Reshaping a nanobody against a DUF2019 protein

The target is a DUF2019 domain-containing protein from Actinomycetes.

Target sequence: MTSSVPPDVPALIERYEALAVAWDTEAVAKRANKIFDQLHAIALHLRPDAEGRKRLEALLAHPNRGVRLKAAGDCLAWASPAAVSALEELVTPRGRHSLSAETTLQEFRAGRMSVDW

Starting nanobody, numbered sequentially along the chain: QVQLQESGGGSVQAGGSLTLSCAASGYTISNYAMGWFRQAPGKENEGVAAISSNGDSTTYADSVKGRFTISRDNAKDTVYLRMNSLKPEDTAIYYCASSFSGSTTQTPWFYWGQGTQVTVSS

Modelled complex:
């Protein structure tokens, strides 16, 4: 039982959510960047897993706009239609993260954004 | 190690102009959208301007349209924010951000600089 244990998806998504909230509210850029790196590492474990993808898409409805933005970006790795919709909802009405959501959509739709990270 | 370093901040009278620079190191910015964000005292971080990876598209917050211009020089791995007709409301710490992050070559989300202070006196 030691060689092929799959990721603990429920634990990973709980940690992702907590880190995304922390990322959104962090005032110190160096700390925010470190939180972002941790989020990315978790996303790399969740993206190839069908349950991981489903759980990330569930975060697209999160009440925190920063969590929705971060989760939407990760869900673009499989061109999730729900992620595109979530980003559009962040663009209009204008509010927190609208500029980032708009820029992300523009880069994705133009084929300029890499999604194989 | 990816680093974004802002410069060009300072104090200026209302109606004045400043140009901020953001120098990137540890990666080449030509493949990534870049943005400027700001945080005023007691307020949340707000997106100010963004520019597409190839420079063909720009986006601005409504509060700065017509006054601020984002540009990039990919050969120098540098992004600029030219700020004209400055108002006291523009007083904030300004942050450069990249859609690239960390030890990977590709992410869709912003990686942040340390910030530069802009103070506009009435």
């Amino acid at each position: 039982m030691t060689s092929s244990v799959p990721p603990d998806v429920p634990a990973l998504i709980e940690r992702y959510e907590a880190l995304a909230v922390a990322w959104d509210t962090e005032a110190v850029a160096k700390r925010a960047n470190k939180i972002f790196d941790q989020l990315h590492a978790i996303a790399l474990h969740l993206r190839p897993d069908a349950e991981g993808r489903k759980r990330l898409e569930a975060l697209l409805a999160h009440p925190n706009r920063g969590v929705r933005l971060k989760a939407a970006g990760d869900c673009l790795a499989w061109a999730s239609p729900a992620a595109v919709s979530a980003l559009e909802e962040l663009v209009t009405p204008r509010g927190r993260h609208s500029l980032s959501a708009e820029t992300t959509l523009q880069e994705f739709r133009a084929g300029r954004m890499s999604v194989d990270w | 190690q990816v680093q974004l370093q802002e410069s060009g901040g300072g104090s200026v009278q209302a109606g004045g102009s400043l140009t901020l620079s953001c120098a990137a190191s540890g990666y080449t910015i030509s493949n990534y959208a870049m943005g400027w964000f700001r945080q005023a005292p007691g307020k949340e971080n707000e997106g100010v301007a963004a520019i597409s990876s190839n420079g063909d598209s720009t986006t601005y917050a409504d509060s700065v349209k017509g006054r601020f211009t984002i540009s990039r020089d990919n050969a120098k791995d540098t992004v600029y924010l030219r700020m004209n007709s400055l108002k006291p409301e523009d007083t904030a710490i300004y942050y450069c951000a990249s859609s690239f992050s960390g030890s990977t070559t590709q992410t869709p989300w912003f990686y942040w600089g340390q910030g530069t202070q802009v103070t506009v006196s009435s």

All structures and binding effects here are computed estimates that experiments would have to confirm.

Problem: The binder's Ser101 rests on target Phe36, and its Tyr111 on target Asn33. Where does the S101T, Y111G variant land relative to its parent, the starting design?

Solution: Below it in predicted binding, so the parent stays. No reliable complex emerges. Glycine removes a contacting ring and may loosen the CDR3 loop, though either swap could be responsible.

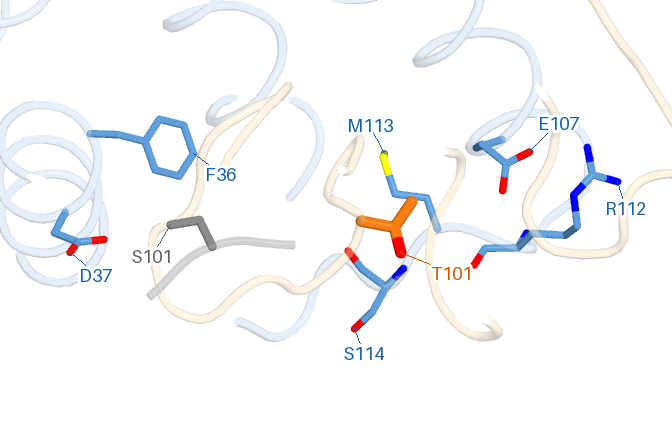
S101T laid onto the parent's pose near target Phe36 and Met113, with the old side chain gray, the new one orange and target residues blue. Throughout, dashed lines are the polar contacts of just the one model drawn; the text counts only contacts that most of the models share.

Problem: Binder Thr59 lies against target Leu99 and Glu102, and binder Phe110 against target Ser100. Is the T59I, F110Y variant a stronger binder?

Solution: Yes, it is predicted to be far stronger, and it becomes the parent. The binder shifts, and its Ile59 additionally reaches target Thr103 and Gln106. Its Tyr110 lies along target Asn33, Phe36 and Asp37, with a hydrogen bond to Asp37 and a backbone one to Asn33. Binder Trp109 gains a hydrogen bond to target Ser100. Tyrosine's hydroxyl plausibly anchors the ring beside the aspartate, but the credit cannot be divided between the swaps.

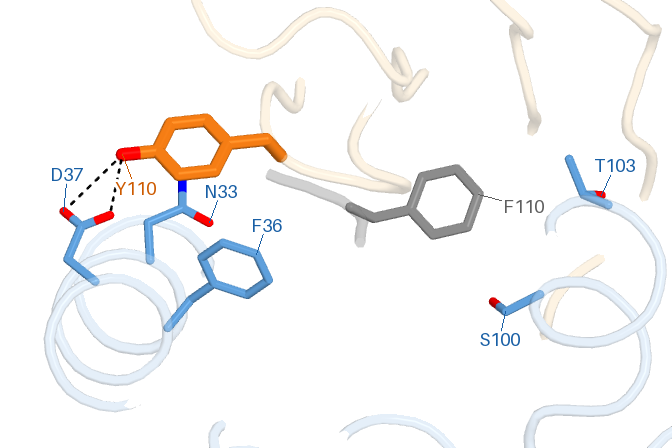
F110Y with target Asn33, Phe36, Asp37 and Ser100.

Problem: Binder Ala50 touches target Leu99, Ser53 hydrogen-bonds to target Glu107 and Arg112, Asn54 grazes that arginine, and Tyr110 holds target Asp37. Is binding better after A50N, S53E, N54F and Y110L, or not?

Solution: Not. It is predicted to be far worse, with no dependable placement. Leucine lacks the hydroxyl, and the new glutamate may repel target Glu107.

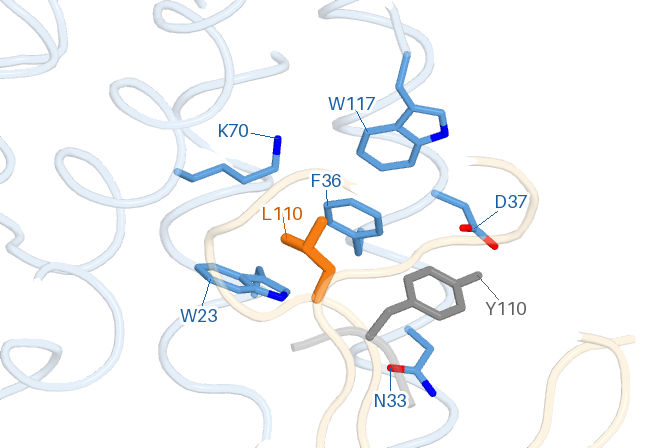
Y110L with target Trp23, Asn33, Phe36 and Asp37.

Problem: Binder Ser52 skims target Glu107 and Arg112, while Tyr110 covers target Phe36 and Asp37. For binding, is the S52R, Y110N variant an upgrade or a downgrade?

Solution: A large predicted downgrade, and the binding geometry is uncertain. Asparagine is probably too short to replace tyrosine, and arginine may crowd target Arg112.

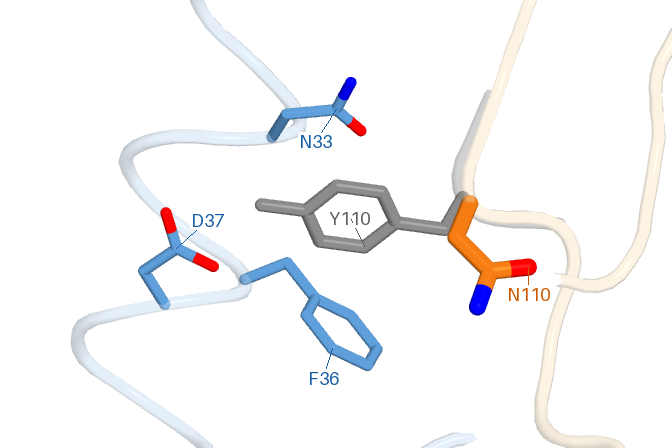
Y110N laid onto the parent's pose beside target Asn33, Phe36 and Asp37.

Problem: Binder Ile59 sits on the target helix around Glu102, Tyr110 bonds to target Asp37, and the binder's Ser101 and Gly102 make no lasting contact. Where does the I59T, S101G, G102K, Y110F variant land relative to the parent?

Solution: Far below it in the prediction. The binder moves, its Thr59 keeps only target Leu99, and its Gly101 and Lys102 merely brush target Ser114. Binder Phe110 meets target Trp23 and Phe36 but makes neither of tyrosine's hydrogen bonds, suggesting that a ring alone is insufficient.

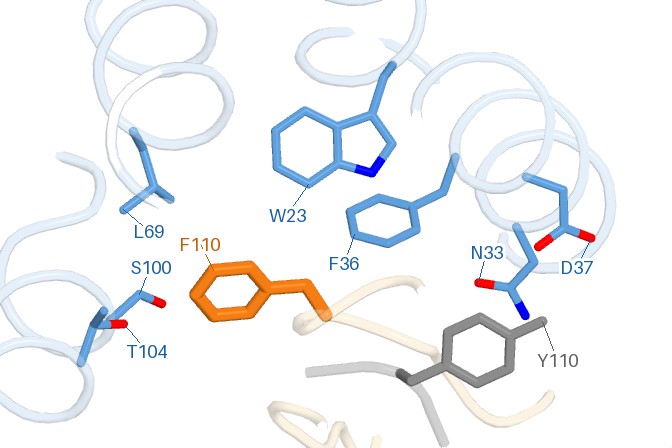
Y110F with target Trp23, Phe36 and Asp37.

Problem: Binder Ser53 bonds to target Glu107 and Arg112, and Ile59 spans target Leu99, Glu102, Thr103 and Gln106. Is the S53N, I59M variant a stronger binder?

Solution: No, it is modelled as much weaker, without a trustworthy complex. Asparagine may not fit serine's space, and flexible methionine may sit less well than a branched side chain.

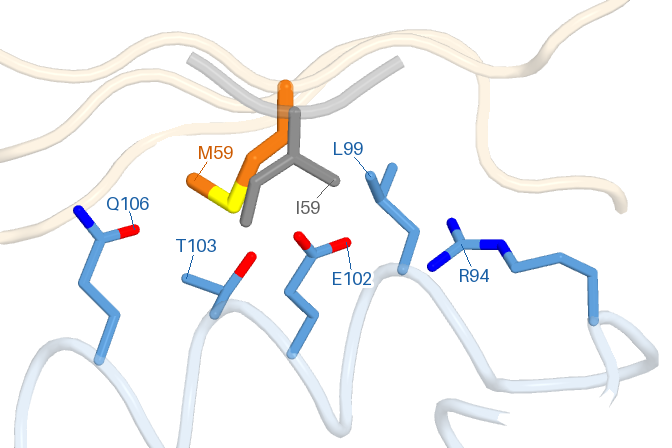
I59M with target Leu99, Glu102, Thr103 and Gln106.

Problem: Binder Asn54 grazes target Arg112, Ile59 lies around target Glu102, and Pro108 skims target Thr104. The binder's own Thr104 has no regular partner. Is binding better after N54D, I59T, T104Q and P108L, or not?

Solution: Better, yes, by prediction, and this variant becomes the parent. Binder Asp54 forms a salt bridge with target Arg112, Leu108 rests on target Thr103, and Gln104 brushes target Ser114. Binder Thr59 hydrogen-bonds to target Arg94 and Glu102, and binder Tyr60 and Asp62 also engage that arginine. These polar links plausibly help. I59T also appeared in a losing variant, so its value may depend on the accompanying swaps.

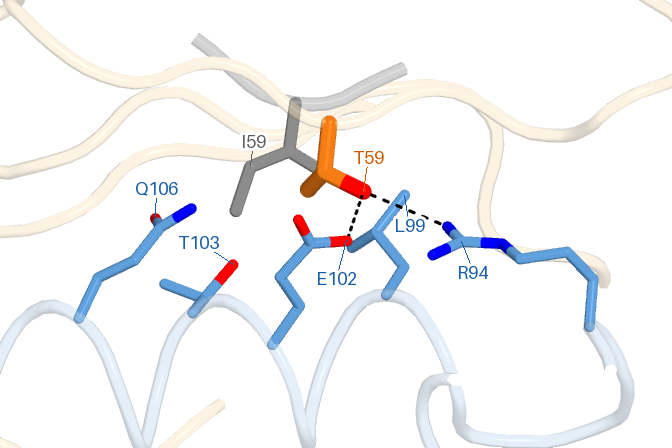
I59T with target Arg94, Leu99 and Glu102.

Problem: Binder Asp54 pairs with target Arg112, and Tyr110 bonds to target Asn33 and Asp37. Is the D54T, Y110S variant an upgrade or a downgrade?

Solution: A steep computed downgrade. Binder Thr54 loses touch with the target, and Ser110 retains only target Phe36. The binder shifts and its Thr59 loses its hydrogen bonds, suggesting that these anchors support one another.

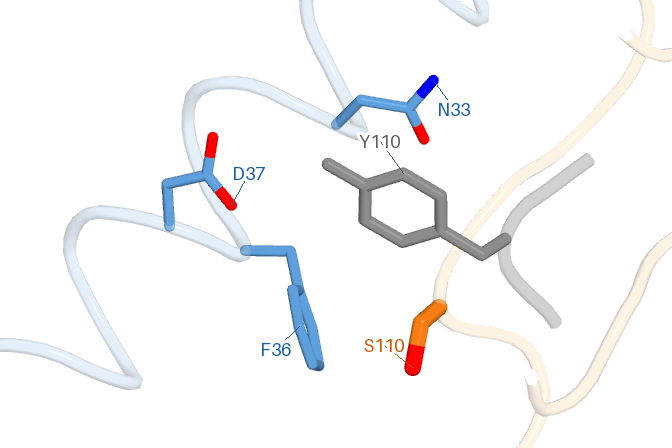
Y110S with target Asn33, Phe36 and Asp37.

Problem: Binder Thr107 and Tyr110 both lean on target Phe36. Where does the T107R, Y110V variant land relative to the parent?

Solution: Far below it in predicted binding, with no settled orientation. Valine cannot supply the bond to target Asp37, and arginine may be awkward beside the target's aromatic ring.

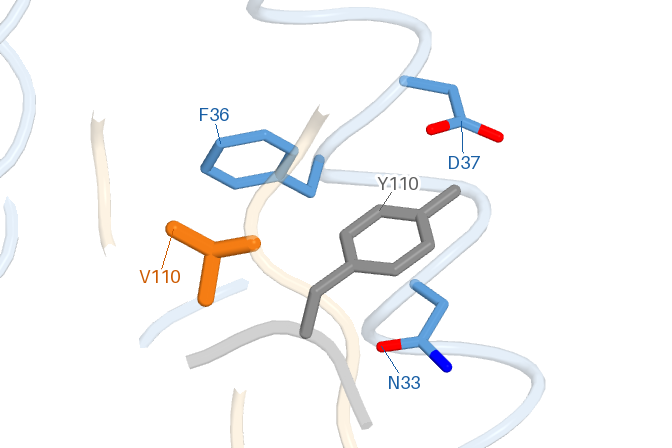
Y110V with target Asn33, Phe36 and Asp37.

Problem: Binder Ser99 has no lasting contact, Thr107 touches target Phe36, Trp109 bonds to target Ser100, and Tyr110 to target Asp37. Is the S99G, T107D, W109F, Y110H variant a stronger binder?

Solution: No, it is expected to be far weaker. In a shifted complex, binder Asp107 gains a salt bridge to target Lys70. Binder Phe109 and His110 still touch the target but lose their predecessors' hydrogen bonds, which may outweigh that gain.

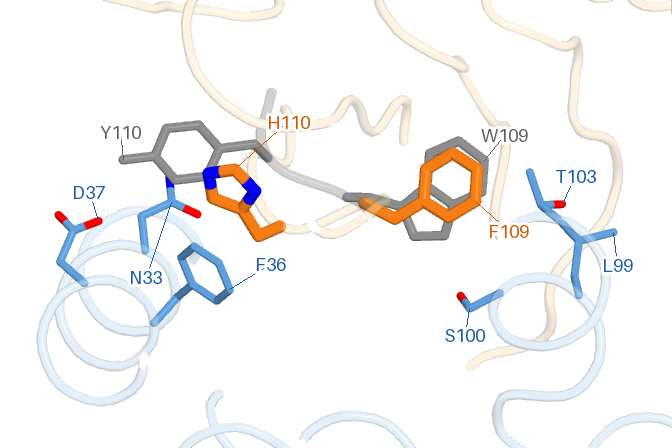
W109F and Y110H with target Phe36, Asp37, Ser100 and Thr103.

Problem: Binder Thr59 bonds to target Arg94 and Glu102, and Thr105 touches target Trp117. Binder Gln106 bonds to target Glu107 and the Arg112 backbone, and binder Tyr110 to target Asp37. Is binding better after T59Q, T105Y, Q106W and Y110Q, or not?

Solution: Not. The prediction is much worse. Binder Gln59 bonds to target Gln106, Tyr105 stays on target Trp117, and Trp106 spreads over target Thr103, Thr104, Glu107 and Met113. Binder Gln110 keeps only target Phe36. The added bulk apparently cannot replace the lost polar links.

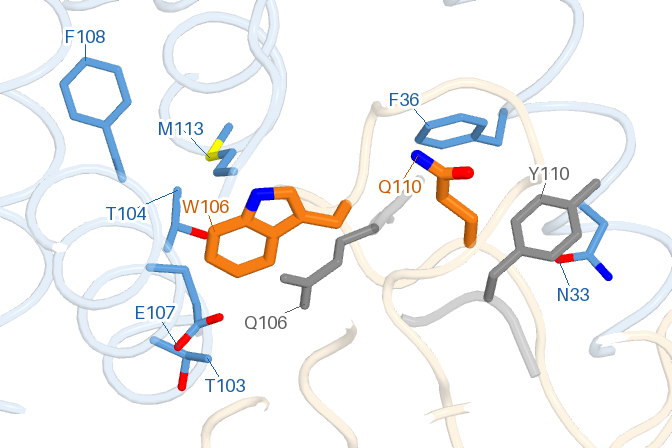
Q106W and Y110Q with target Phe36, Thr103, Glu107 and Met113.

Problem: Binder Ser57 touches target Gln106, Thr105 touches target Trp117, and binder Trp109 and Tyr110 bond to target Ser100 and Asp37 respectively. Is the S57P, T105P, W109F, Y110Q variant an upgrade or a downgrade?

Solution: A major downgrade, as modelled. Binder Pro57 keeps its partner, but Pro105 only grazes target Ser114. Binder Phe109 and Gln110 make contact without hydrogen bonds, a likely cost, and the prolines may also distort their loops.

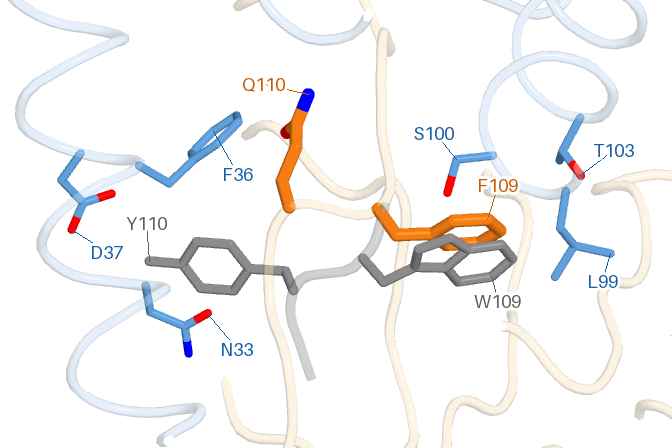
Y110Q and W109F with target Phe36, Asp37 and Ser100.

Problem: Binder Ser53 links target Glu107 and Arg112, while Tyr110 links target Asn33 and Asp37. Where does the S53Y, Y110K variant land relative to the parent?

Solution: Far below it in the prediction, and it cannot be placed reliably. Lysine might seem a good partner for target Asp37, but it lacks a flat ring, and tyrosine may overfill serine's site.

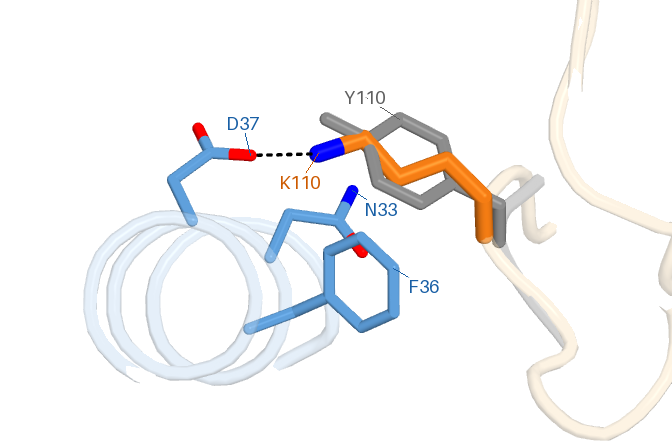
Y110K with target Asn33, Phe36 and Asp37.

Problem: Binder Gln106, Trp109 and Tyr110 bond to target Glu107, Ser100 and Asp37 respectively, and binder Thr107 touches target Phe36. Is the Q106E, T107D, W109Y, Y110H variant a stronger binder?

Solution: No, its computed binding is far weaker. Binder Asp107 and Tyr109 have no stable partners, Glu106 just reaches target Trp117, and His110 keeps only target Phe36. Repulsion from target Glu107 may help push the more acidic loop away.

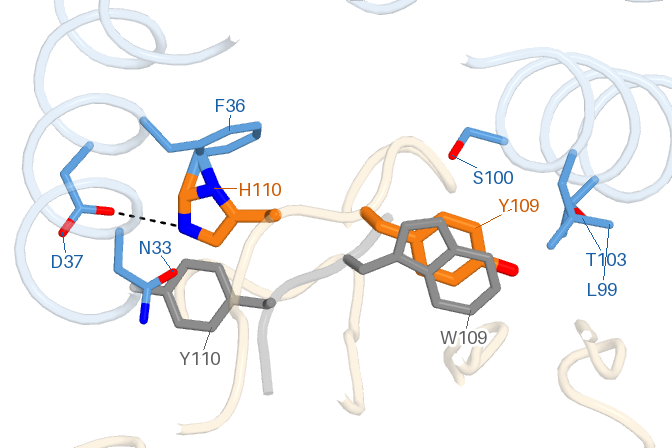
Y110H and W109Y with target Phe36, Asp37 and Ser100.

Problem: Binder Tyr32 and Asp56 make no consistent contact, Ser101 grazes target Trp117, and Tyr110 bonds to target Asn33 and Asp37. Is binding better after Y32I, D56G, S101G and Y110H, or not?

Solution: Not. It is predicted to be far worse. The binder shifts, and its His110 touches target Phe36 without either bond, probably for lack of reach. The contacts say little about the other swaps.

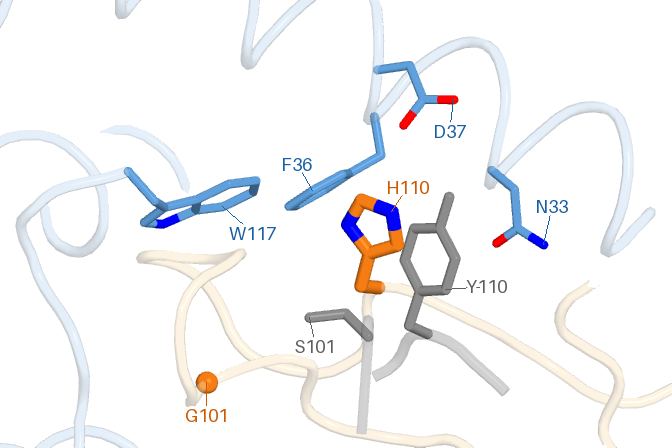
Y110H and S101G with target Phe36, Asp37 and Trp117.

Problem: Binder Ser53 bonds to target Glu107 and Arg112, and Thr58 skims target Gln106. Binder Thr105 rests on target Trp117, which binder Ser101 grazes. Is the S53N, T58A, S101Y, T105I variant an upgrade or a downgrade?

Solution: A large predicted downgrade, with no convincing complex although binder Tyr110 remains. S53N again falls under suspicion, but the bulkier CDR3 residues could also interfere.

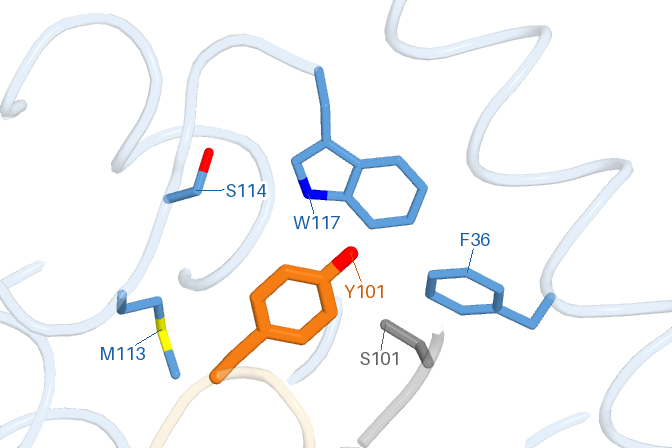
S101Y laid onto the parent's pose near target Phe36, Met113, Ser114 and Trp117.

Problem: Binder Ser53 holds target Glu107 and Arg112, and Ser57 lies against target Gln106. Where does the S53D, S57Q variant land relative to the parent?

Solution: Far below it, as computed, and its placement is unresolved. Aspartate could attract target Arg112, but it may also repel target Glu107, whereas a neutral hydroxyl can partner both.

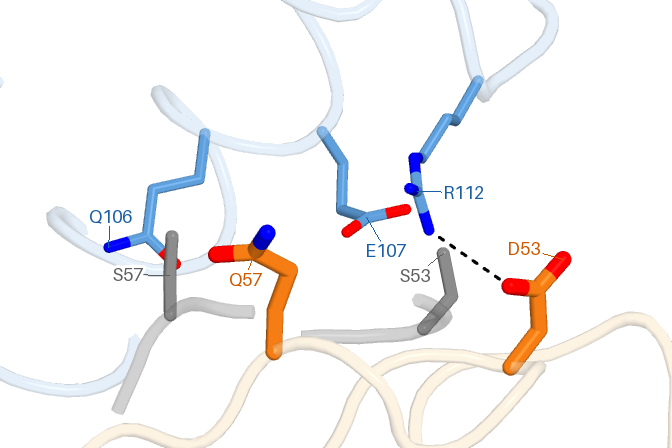
S53D and S57Q with target Gln106, Glu107 and Arg112.

Problem: Binder Thr107 and Tyr110 share target Phe36, and the tyrosine also bonds to target Asn33 and Asp37. Is the T107F, Y110S variant a stronger binder?

Solution: No, it is predicted to be much weaker. Binder Phe107 reaches target Gly73, Asp74, Met113 and Trp117, but the binder moves, and its positions 59 and 110 lose their hydrogen bonds. Broader packing again seems a poor trade for them.

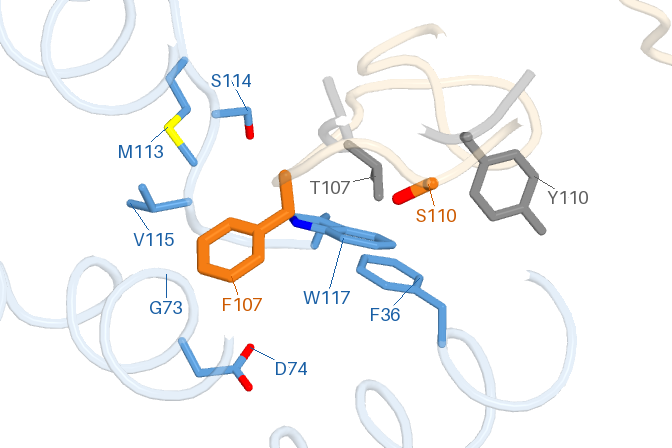
T107F and Y110S with target Phe36, Gly73, Asp74, Met113 and Trp117.

The best design overall is the N54D, I59T, T104Q, P108L variant, predicted to bind far better than the start. Since position 59 returns to threonine, its net swaps are N54D, T104Q, P108L and F110Y.

Final sequence: QVQLQESGGGSVQAGGSLTLSCAASGYTISNYAMGWFRQAPGKENEGVAAISSDGDSTTYADSVKGRFTISRDNAKDTVYLRMNSLKPEDTAIYYCASSFSGSQTQTLWYYWGQGTQVTVSS

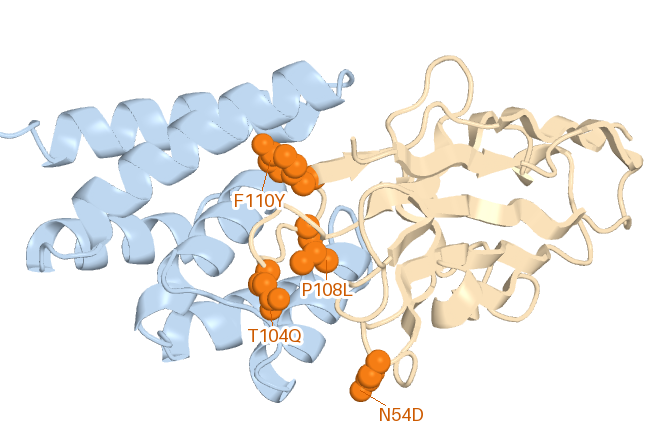
The final complex, with the target pale blue, the binder pale orange and the side chains that differ from the start as orange spheres.

What does this target want from a binder? In CDR3, the predictions favor tyrosine at 110, offering a ring to target Phe36 and a hydroxyl to target Asp37. They also favor tryptophan at 109, bonding to target Ser100, and glutamine at 106, bonding to target Glu107. Leucine at 108 adds packing against target Thr103.

In CDR2, they favor a small, neutral serine at 53 for target Glu107 and Arg112, with the negative charge next door at 54, where aspartate pairs with that arginine. Branched side chains serve at 59, where threonine can also bond to target Arg94 and Glu102.

The predictions argue against replacing binder Tyr110 or Ser53, adding acids at binder positions 106 and 107, and trading hydrogen bonds for bulk. Every variant combines swaps, so these preferences are inferences, best supported at binder positions 110 and 53, where many different replacements all accompany large predicted losses.